The target was a thioredoxin-like fold domain-containing protein.

Target sequence: MSKSIFYHAGCPVCVSAEQDIITLIGEANVEVVNIGEDRIRIQEAEKAGIQSVPALVTPNGNVLHINFGASLEDVKG

Starting nanobody, numbered sequentially: QVQLVESGGGSVQAGGSLRLSCAASGVTSSLSAMGWFRQAPGKQREFVAAINLRSGRTYYADSVKGRFTITRDNAKNTMYLQMDSLKPEDTAVYYCNAGEYKGHYIYGEYWGQGTQVTVSS

Backbone model:
Amino acid sequence: MSKSIFYHAGCPVCVSAEQDIITLIGEANVEVVNIGEDRIRIQEAEKAGIQSVPALVTPNGNVLHINFGASLEDVKG
Amino acid sequence: QVQLVESGGGSVQAGGSLRLSCAASGVTSSLSAMGWFRQAPGKQREFVAAINLRSGRTYYADSVKGRFTITRDNAKNTMYLQMDSLKPEDTAVYYCNAGEYKGHYIYGEYWGQGTQVTVSS
């Protein structure tokens, strides 16, 4: 069993979201890695399949890239 | 929308100090983070420091930890970067940035135009 890993690099979105993600998942269930502060862990993120930050790696090894897609306003036209 | 304006850049001798300011204006009530990145000529932009405006937690790159301090003035929507014990390798354009929480885990971001810091030996 392993925790989720939330990767970020100190970007505005990442800093804003960090505590929200910790609260959402539970502090005991997530490790937060700031690769802007701790650059030696960039290789780890690359091996996990991270292509952009912020991103979440689930315990089963899947990567969720946290990106903004189309808004409902865009869809409605 | 939010506008960010940096100030306080300039030239200083190694060992000296500078204080950068970042003033936020516009619709600022939803800002949730502010920080600084820097870029030296021919290098990638790198993280310097950040502050979570909701929790007050601060973050620093290893290369500046102990020398730089990020603070904010809630009354003025202004963030500061106090830079002490400056080194020639701190020479860069410093960019202020901000994060916005729009609710429902939706986030926005804003960037300033940058201010030059030059540290001569």

All structures and binding outcomes here were predicted by computer, and none was measured.

The first round changed the binder's tyrosine 59 to aspartate, in CDR2, and the variant scored far below the starting design. Tyr59 had rested against the target's Val15, Glu18 and Glu37 and hydrogen-bonded to Glu18. With aspartate, no reliable binding arrangement emerged. A negative charge beside those glutamates was probably repelled.

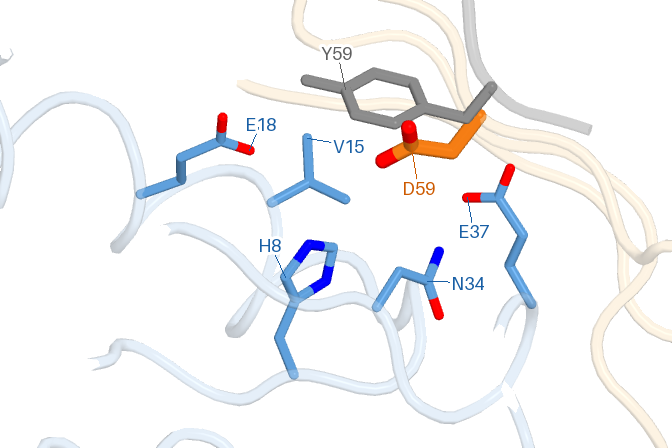
Tyrosine 59 to aspartate, with the old side chain gray, the new one orange and target residues, including Val15, Glu18 and Glu37, blue. In every panel, a dashed line is a polar contact in that particular model; only those that persist from model to model count as bonds in the text.

Next came tyrosine 107 to proline, in CDR3, and the modelled interface deteriorated sharply. Tyr107 had covered the target's Val13, Ser16 and Ala17 and hydrogen-bonded to Asp20. Proline lacks both the aromatic ring and the hydroxyl, and it constrains the backbone, which may explain why the nanobody could not be placed with confidence.

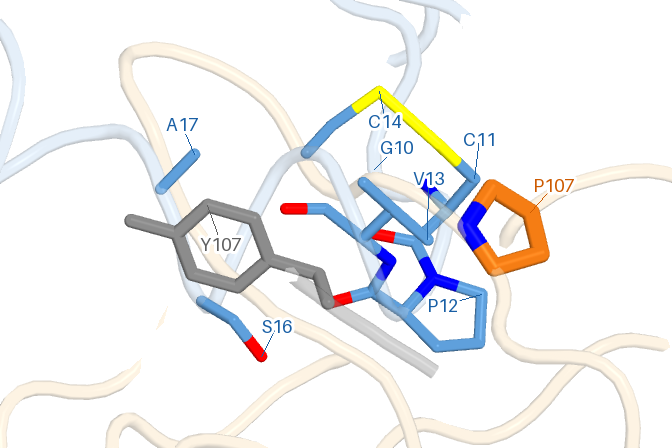
Tyrosine 107 to proline, overlaid on the earlier pose near target Val13, Ser16 and Ala17.

Swapping glycine 99 to asparagine, also in CDR3, ranked much lower. Gly99 had only grazed the target's Pro12 and Ser16, and the variant's position was uncertain. There may be little room for a side chain here, or the loop may need glycine's flexibility.

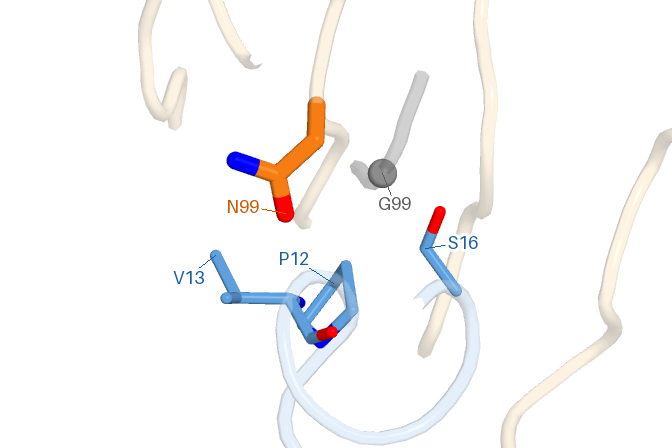
Glycine 99 to asparagine, with target Pro12, Val13 and Ser16.

Changing tyrosine 101 to alanine was predicted to be very damaging. This CDR3 residue had made only glancing contact with the target's Asp20, yet the variant had no convincing pose. So faint a contact does not explain the loss.

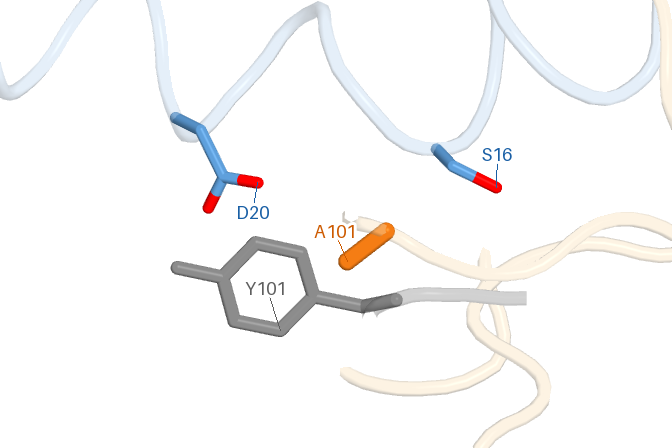
Tyrosine 101 to alanine, superimposed on the earlier pose beside target Ser16 and Asp20.

Round five, asparagine 97 to glutamate, scored far below the working design, still the original nanobody. Asn97, in CDR3, had sat against the target's Pro12, while the glutamate variant could not be docked reliably. A longer, charged side chain probably suits that nonpolar ring poorly.

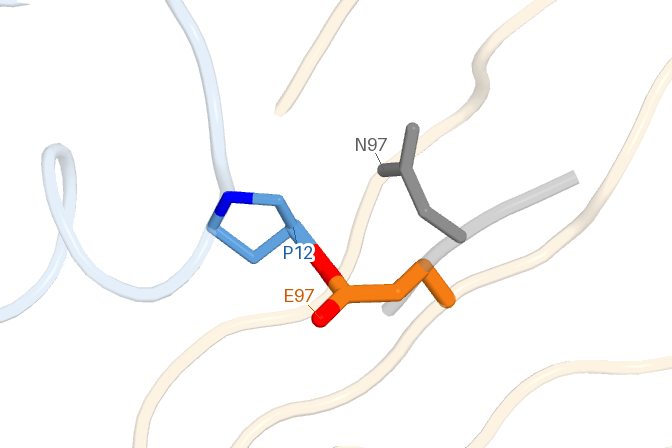
Asparagine 97 to glutamate, next to target Pro12.

With arginine 57 to glycine, in CDR2, the modelled interface deteriorated badly. Arg57 had formed a salt bridge with the target's Glu18. Removing that charge pairing, and perhaps loosening the loop, could explain why no clear binding mode remained.

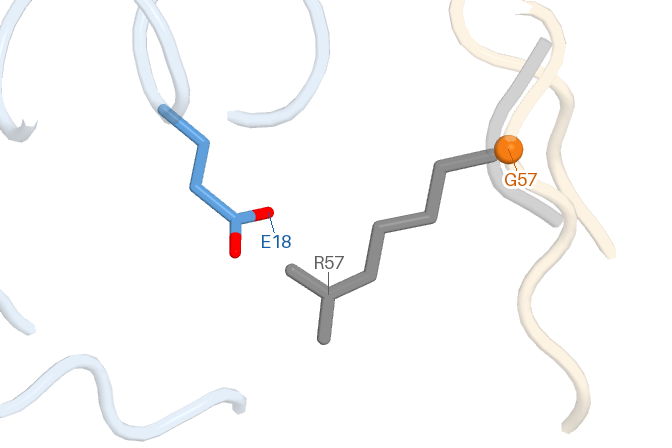
Arginine 57 to glycine, laid onto the earlier pose with target Glu18.

The CDR1 swap of alanine 33 to leucine ranked far lower. Alanine's methyl group had nestled against Val15 and Ser16 on the target's helix. Leucine left the placement in doubt, plausibly because it was too bulky for so close an approach.

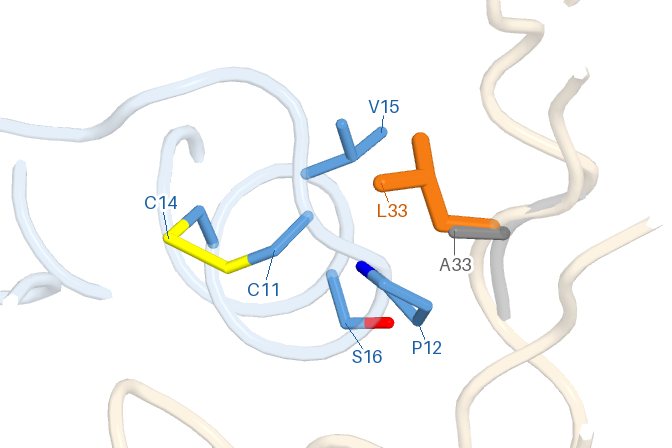
Alanine 33 to leucine, overlaid on the earlier pose near target Pro12, Val15 and Ser16.

Next door, serine 32 to alanine was predicted to be highly damaging. Ser32 had hydrogen-bonded to the target's Ser16, and the variant gave no trustworthy complex. Alanine is serine without the hydroxyl, so that small polar group appears to matter.

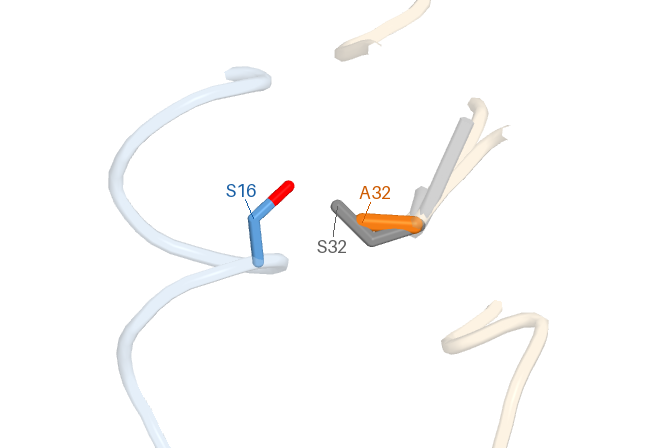
Serine 32 to alanine, superimposed on the earlier pose beside target Ser16.

Round nine combined arginine 54 to threonine, tyrosine 59 to proline and tyrosine 105 to asparagine, and scored far below the working design. In CDR2, Arg54 had hydrogen-bonded to the target's Ser16 backbone and paired with Asp20, while Tyr59 had met Val15, Glu18 and Glu37. Tyr105, in CDR3, had leaned on target Asp20 and Leu24. No dependable pose survived, and the blame cannot be assigned to any one swap.

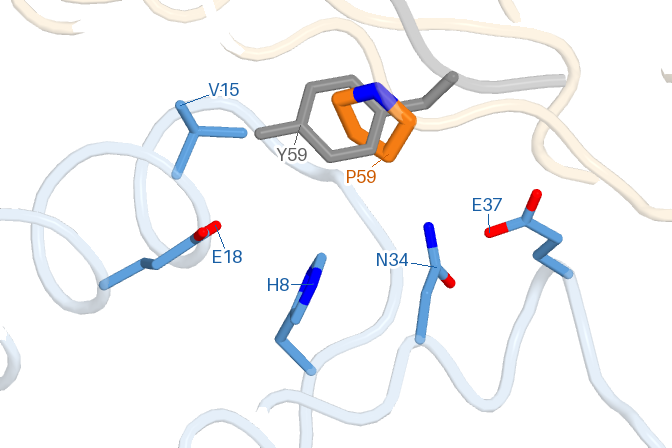
Tyrosine 59 to proline, with target Val15, Glu18 and Glu37.

Tried alone, tyrosine 105 to glutamate ranked much lower. The ring that had lain against the target's Asp20 and Leu24 gave way to an acid, and the binding geometry became uncertain. Glutamate would be expected to repel the aspartate and offer the leucine little nonpolar surface.

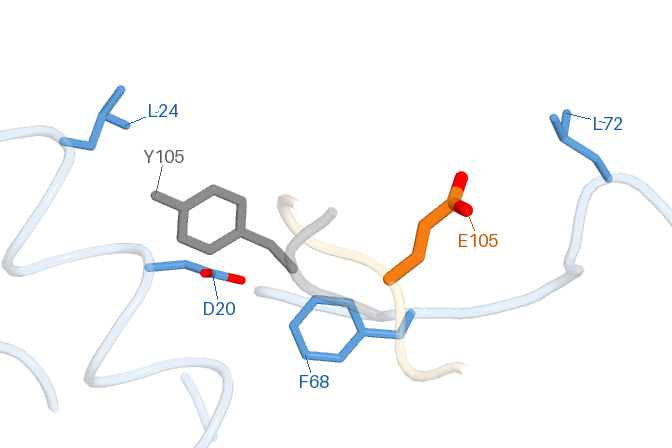
Tyrosine 105 to glutamate, near target Asp20, Leu24 and Phe68.

Changing tyrosine 101 to lysine was predicted to be advantageous, and this variant became the working design. Where tyrosine had only brushed the target's Asp20, lysine formed a salt bridge, the likely source of the gain. Elsewhere, binder Ser32 settled against target Ser16, and binder Ala50 eased away from target Val15.

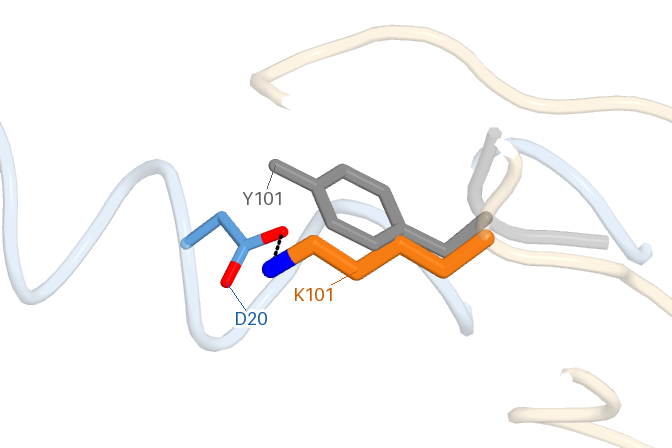
Tyrosine 101 to lysine, beside target Asp20.

Round twelve brought together alanine 50 to serine, tyrosine 59 to alanine and tyrosine 105 to phenylalanine. The modelled interface improved, and all three were kept. Ser50, in CDR2, pressed against the target's Val15, which alanine had only skimmed. Ala59 gave up target Val15 and Glu18 but still met Glu37. Phe105 retained target Asp20 and Leu24 and added Ile21, consistent with a nonpolar ring suiting that patch. No single swap can take the credit, but Tyr59 was evidently dispensable in this combination.

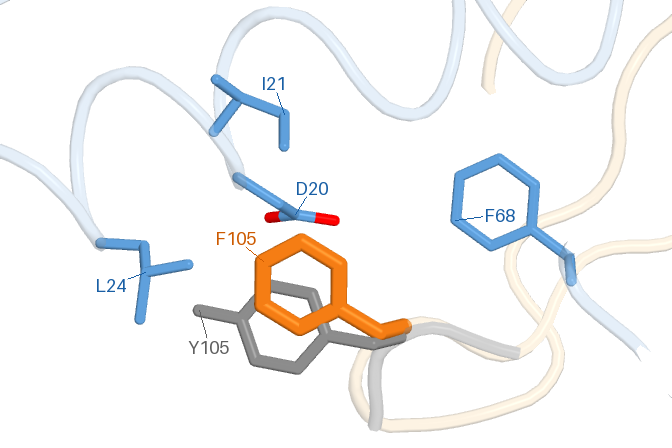
Tyrosine 105 to phenylalanine, with target Asp20, Ile21, Leu24 and Phe68.

The next set, serine 50 to alanine, arginine 54 to leucine and phenylalanine 105 to tryptophan, scored far below the new working design. Ser50 had touched the target's Val15, Arg54 had engaged Ser16, Gln19 and Asp20, and Phe105 had covered Asp20, Ile21 and Leu24. The variant found no credible pose. Losing arginine's salt bridge or crowding the patch with tryptophan could be responsible, but neither was tested alone.

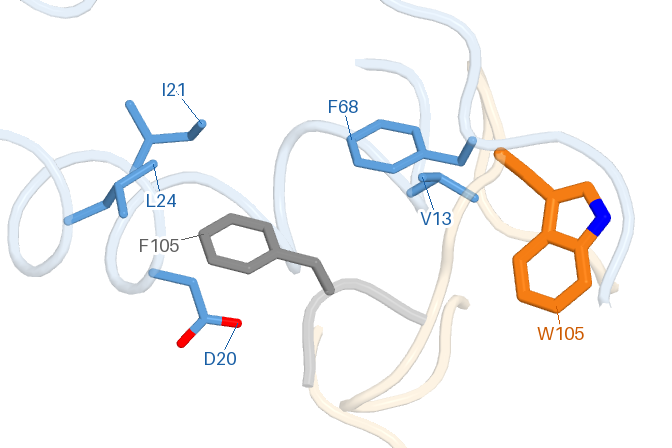
Phenylalanine 105 to tryptophan, laid onto the earlier pose near target Asp20, Ile21, Leu24 and Phe68.

Swapping isoleucine 51 to aspartate, in CDR2, ranked higher and was carried forward. Neither residue made a consistent contact with the target, and the backbone of the binder's framework Tyr60 lost its hydrogen bond to target Glu37. The contacts do not account for this gain.

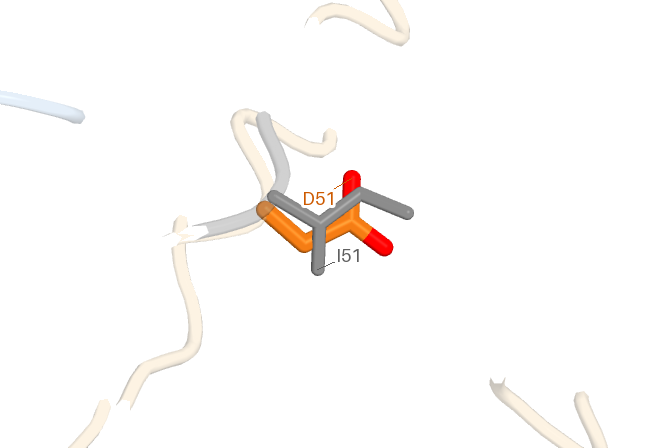
Isoleucine 51 to aspartate, with no target residue close enough to draw.

Round fifteen tried glycine 99 to asparagine on the updated working design, and the modelled interface deteriorated steeply. Where glycine had scarcely reached the target, Asn99 lay against Pro12, Val13 and Ser16 and hydrogen-bonded to Ser16. Meanwhile, binder Ser32 lost its close fit against that same serine. Added contacts need not help: these may have come at the price of crowding or loop strain.

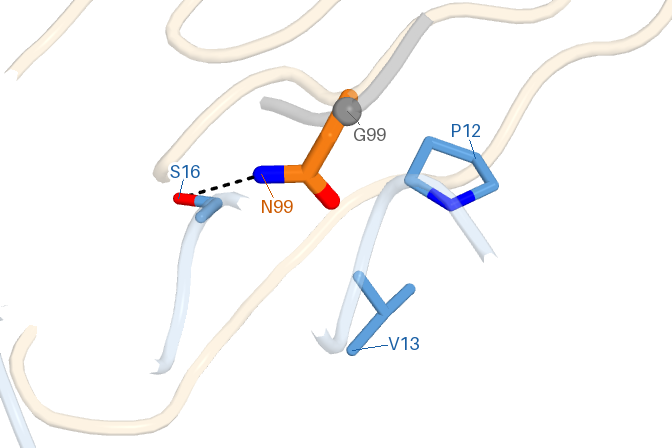
Glycine 99 to asparagine, beside target Pro12, Val13 and Ser16.

Changing lysine 101 to alanine scored far below the working design. The salt bridge to the target's Asp20 vanished, and alanine made no lasting contact in its place. The nanobody also shifted, and its Arg54 lost touch with target Gln19, suggesting that the lysine helped hold the binder in position.

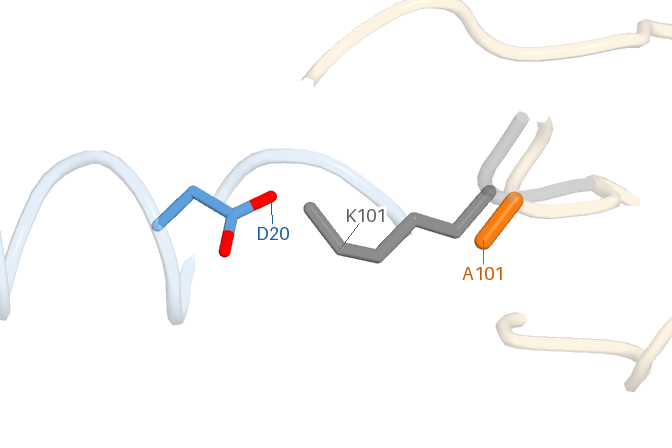
Lysine 101 to alanine, next to target Asp20.

The best design came from round fourteen and ranked far higher than the start, with a confidently predicted interface. It carried alanine 50 to serine, isoleucine 51 to aspartate, tyrosine 59 to alanine, tyrosine 101 to lysine and tyrosine 105 to phenylalanine.

Final sequence: QVQLVESGGGSVQAGGSLRLSCAASGVTSSLSAMGWFRQAPGKQREFVASDNLRSGRTAYADSVKGRFTITRDNAKNTMYLQMDSLKPEDTAVYYCNAGEKKGHFIYGEYWGQGTQVTVSS

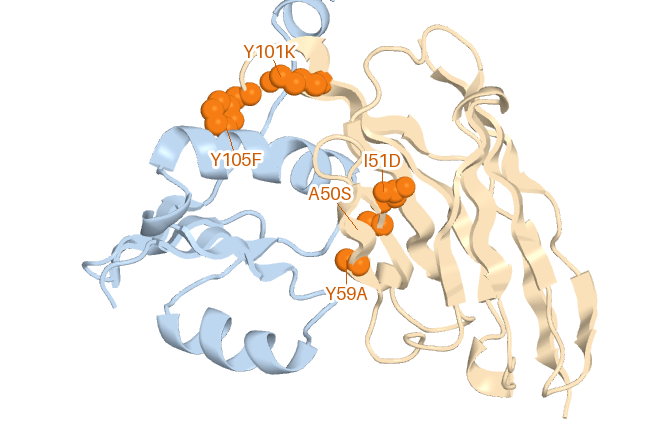
The whole final complex, with the target pale blue, the binder pale orange and the side chains that differ from the start as orange spheres.

Against this target, the predictions favor a binder that surrounds Asp20 with positive charges and hydrogen-bond donors, supplied here by Arg54, Lys101 and Tyr107. They also favor aromatic rings along the helical surface, with binder Phe105 over target Ile21 and Leu24, binder Tyr107 over Val13, Ser16 and Ala17, and both reaching Phe68. Near the target's Val15 and Ser16 they prefer small binder residues: serine at 32, alanine at 33 and glycine at 99.

The modelled interface also rests on the binder's framework aromatics Phe37, Phe47 and Trp111 around target Gly10 to Pro12, and on its Asn52 and Glu109, though none of these was varied. Arginine is favored at binder position 57, where it paired with target Glu18 at the start and Glu37 at the end. Aspartate is favored at 51 for reasons the contacts leave open.

The predictions argue against acids at binder positions 59, 97 and 105, extra bulk at 33 and 99, proline at 107, and trimming the side chains at 32, 57 or 101.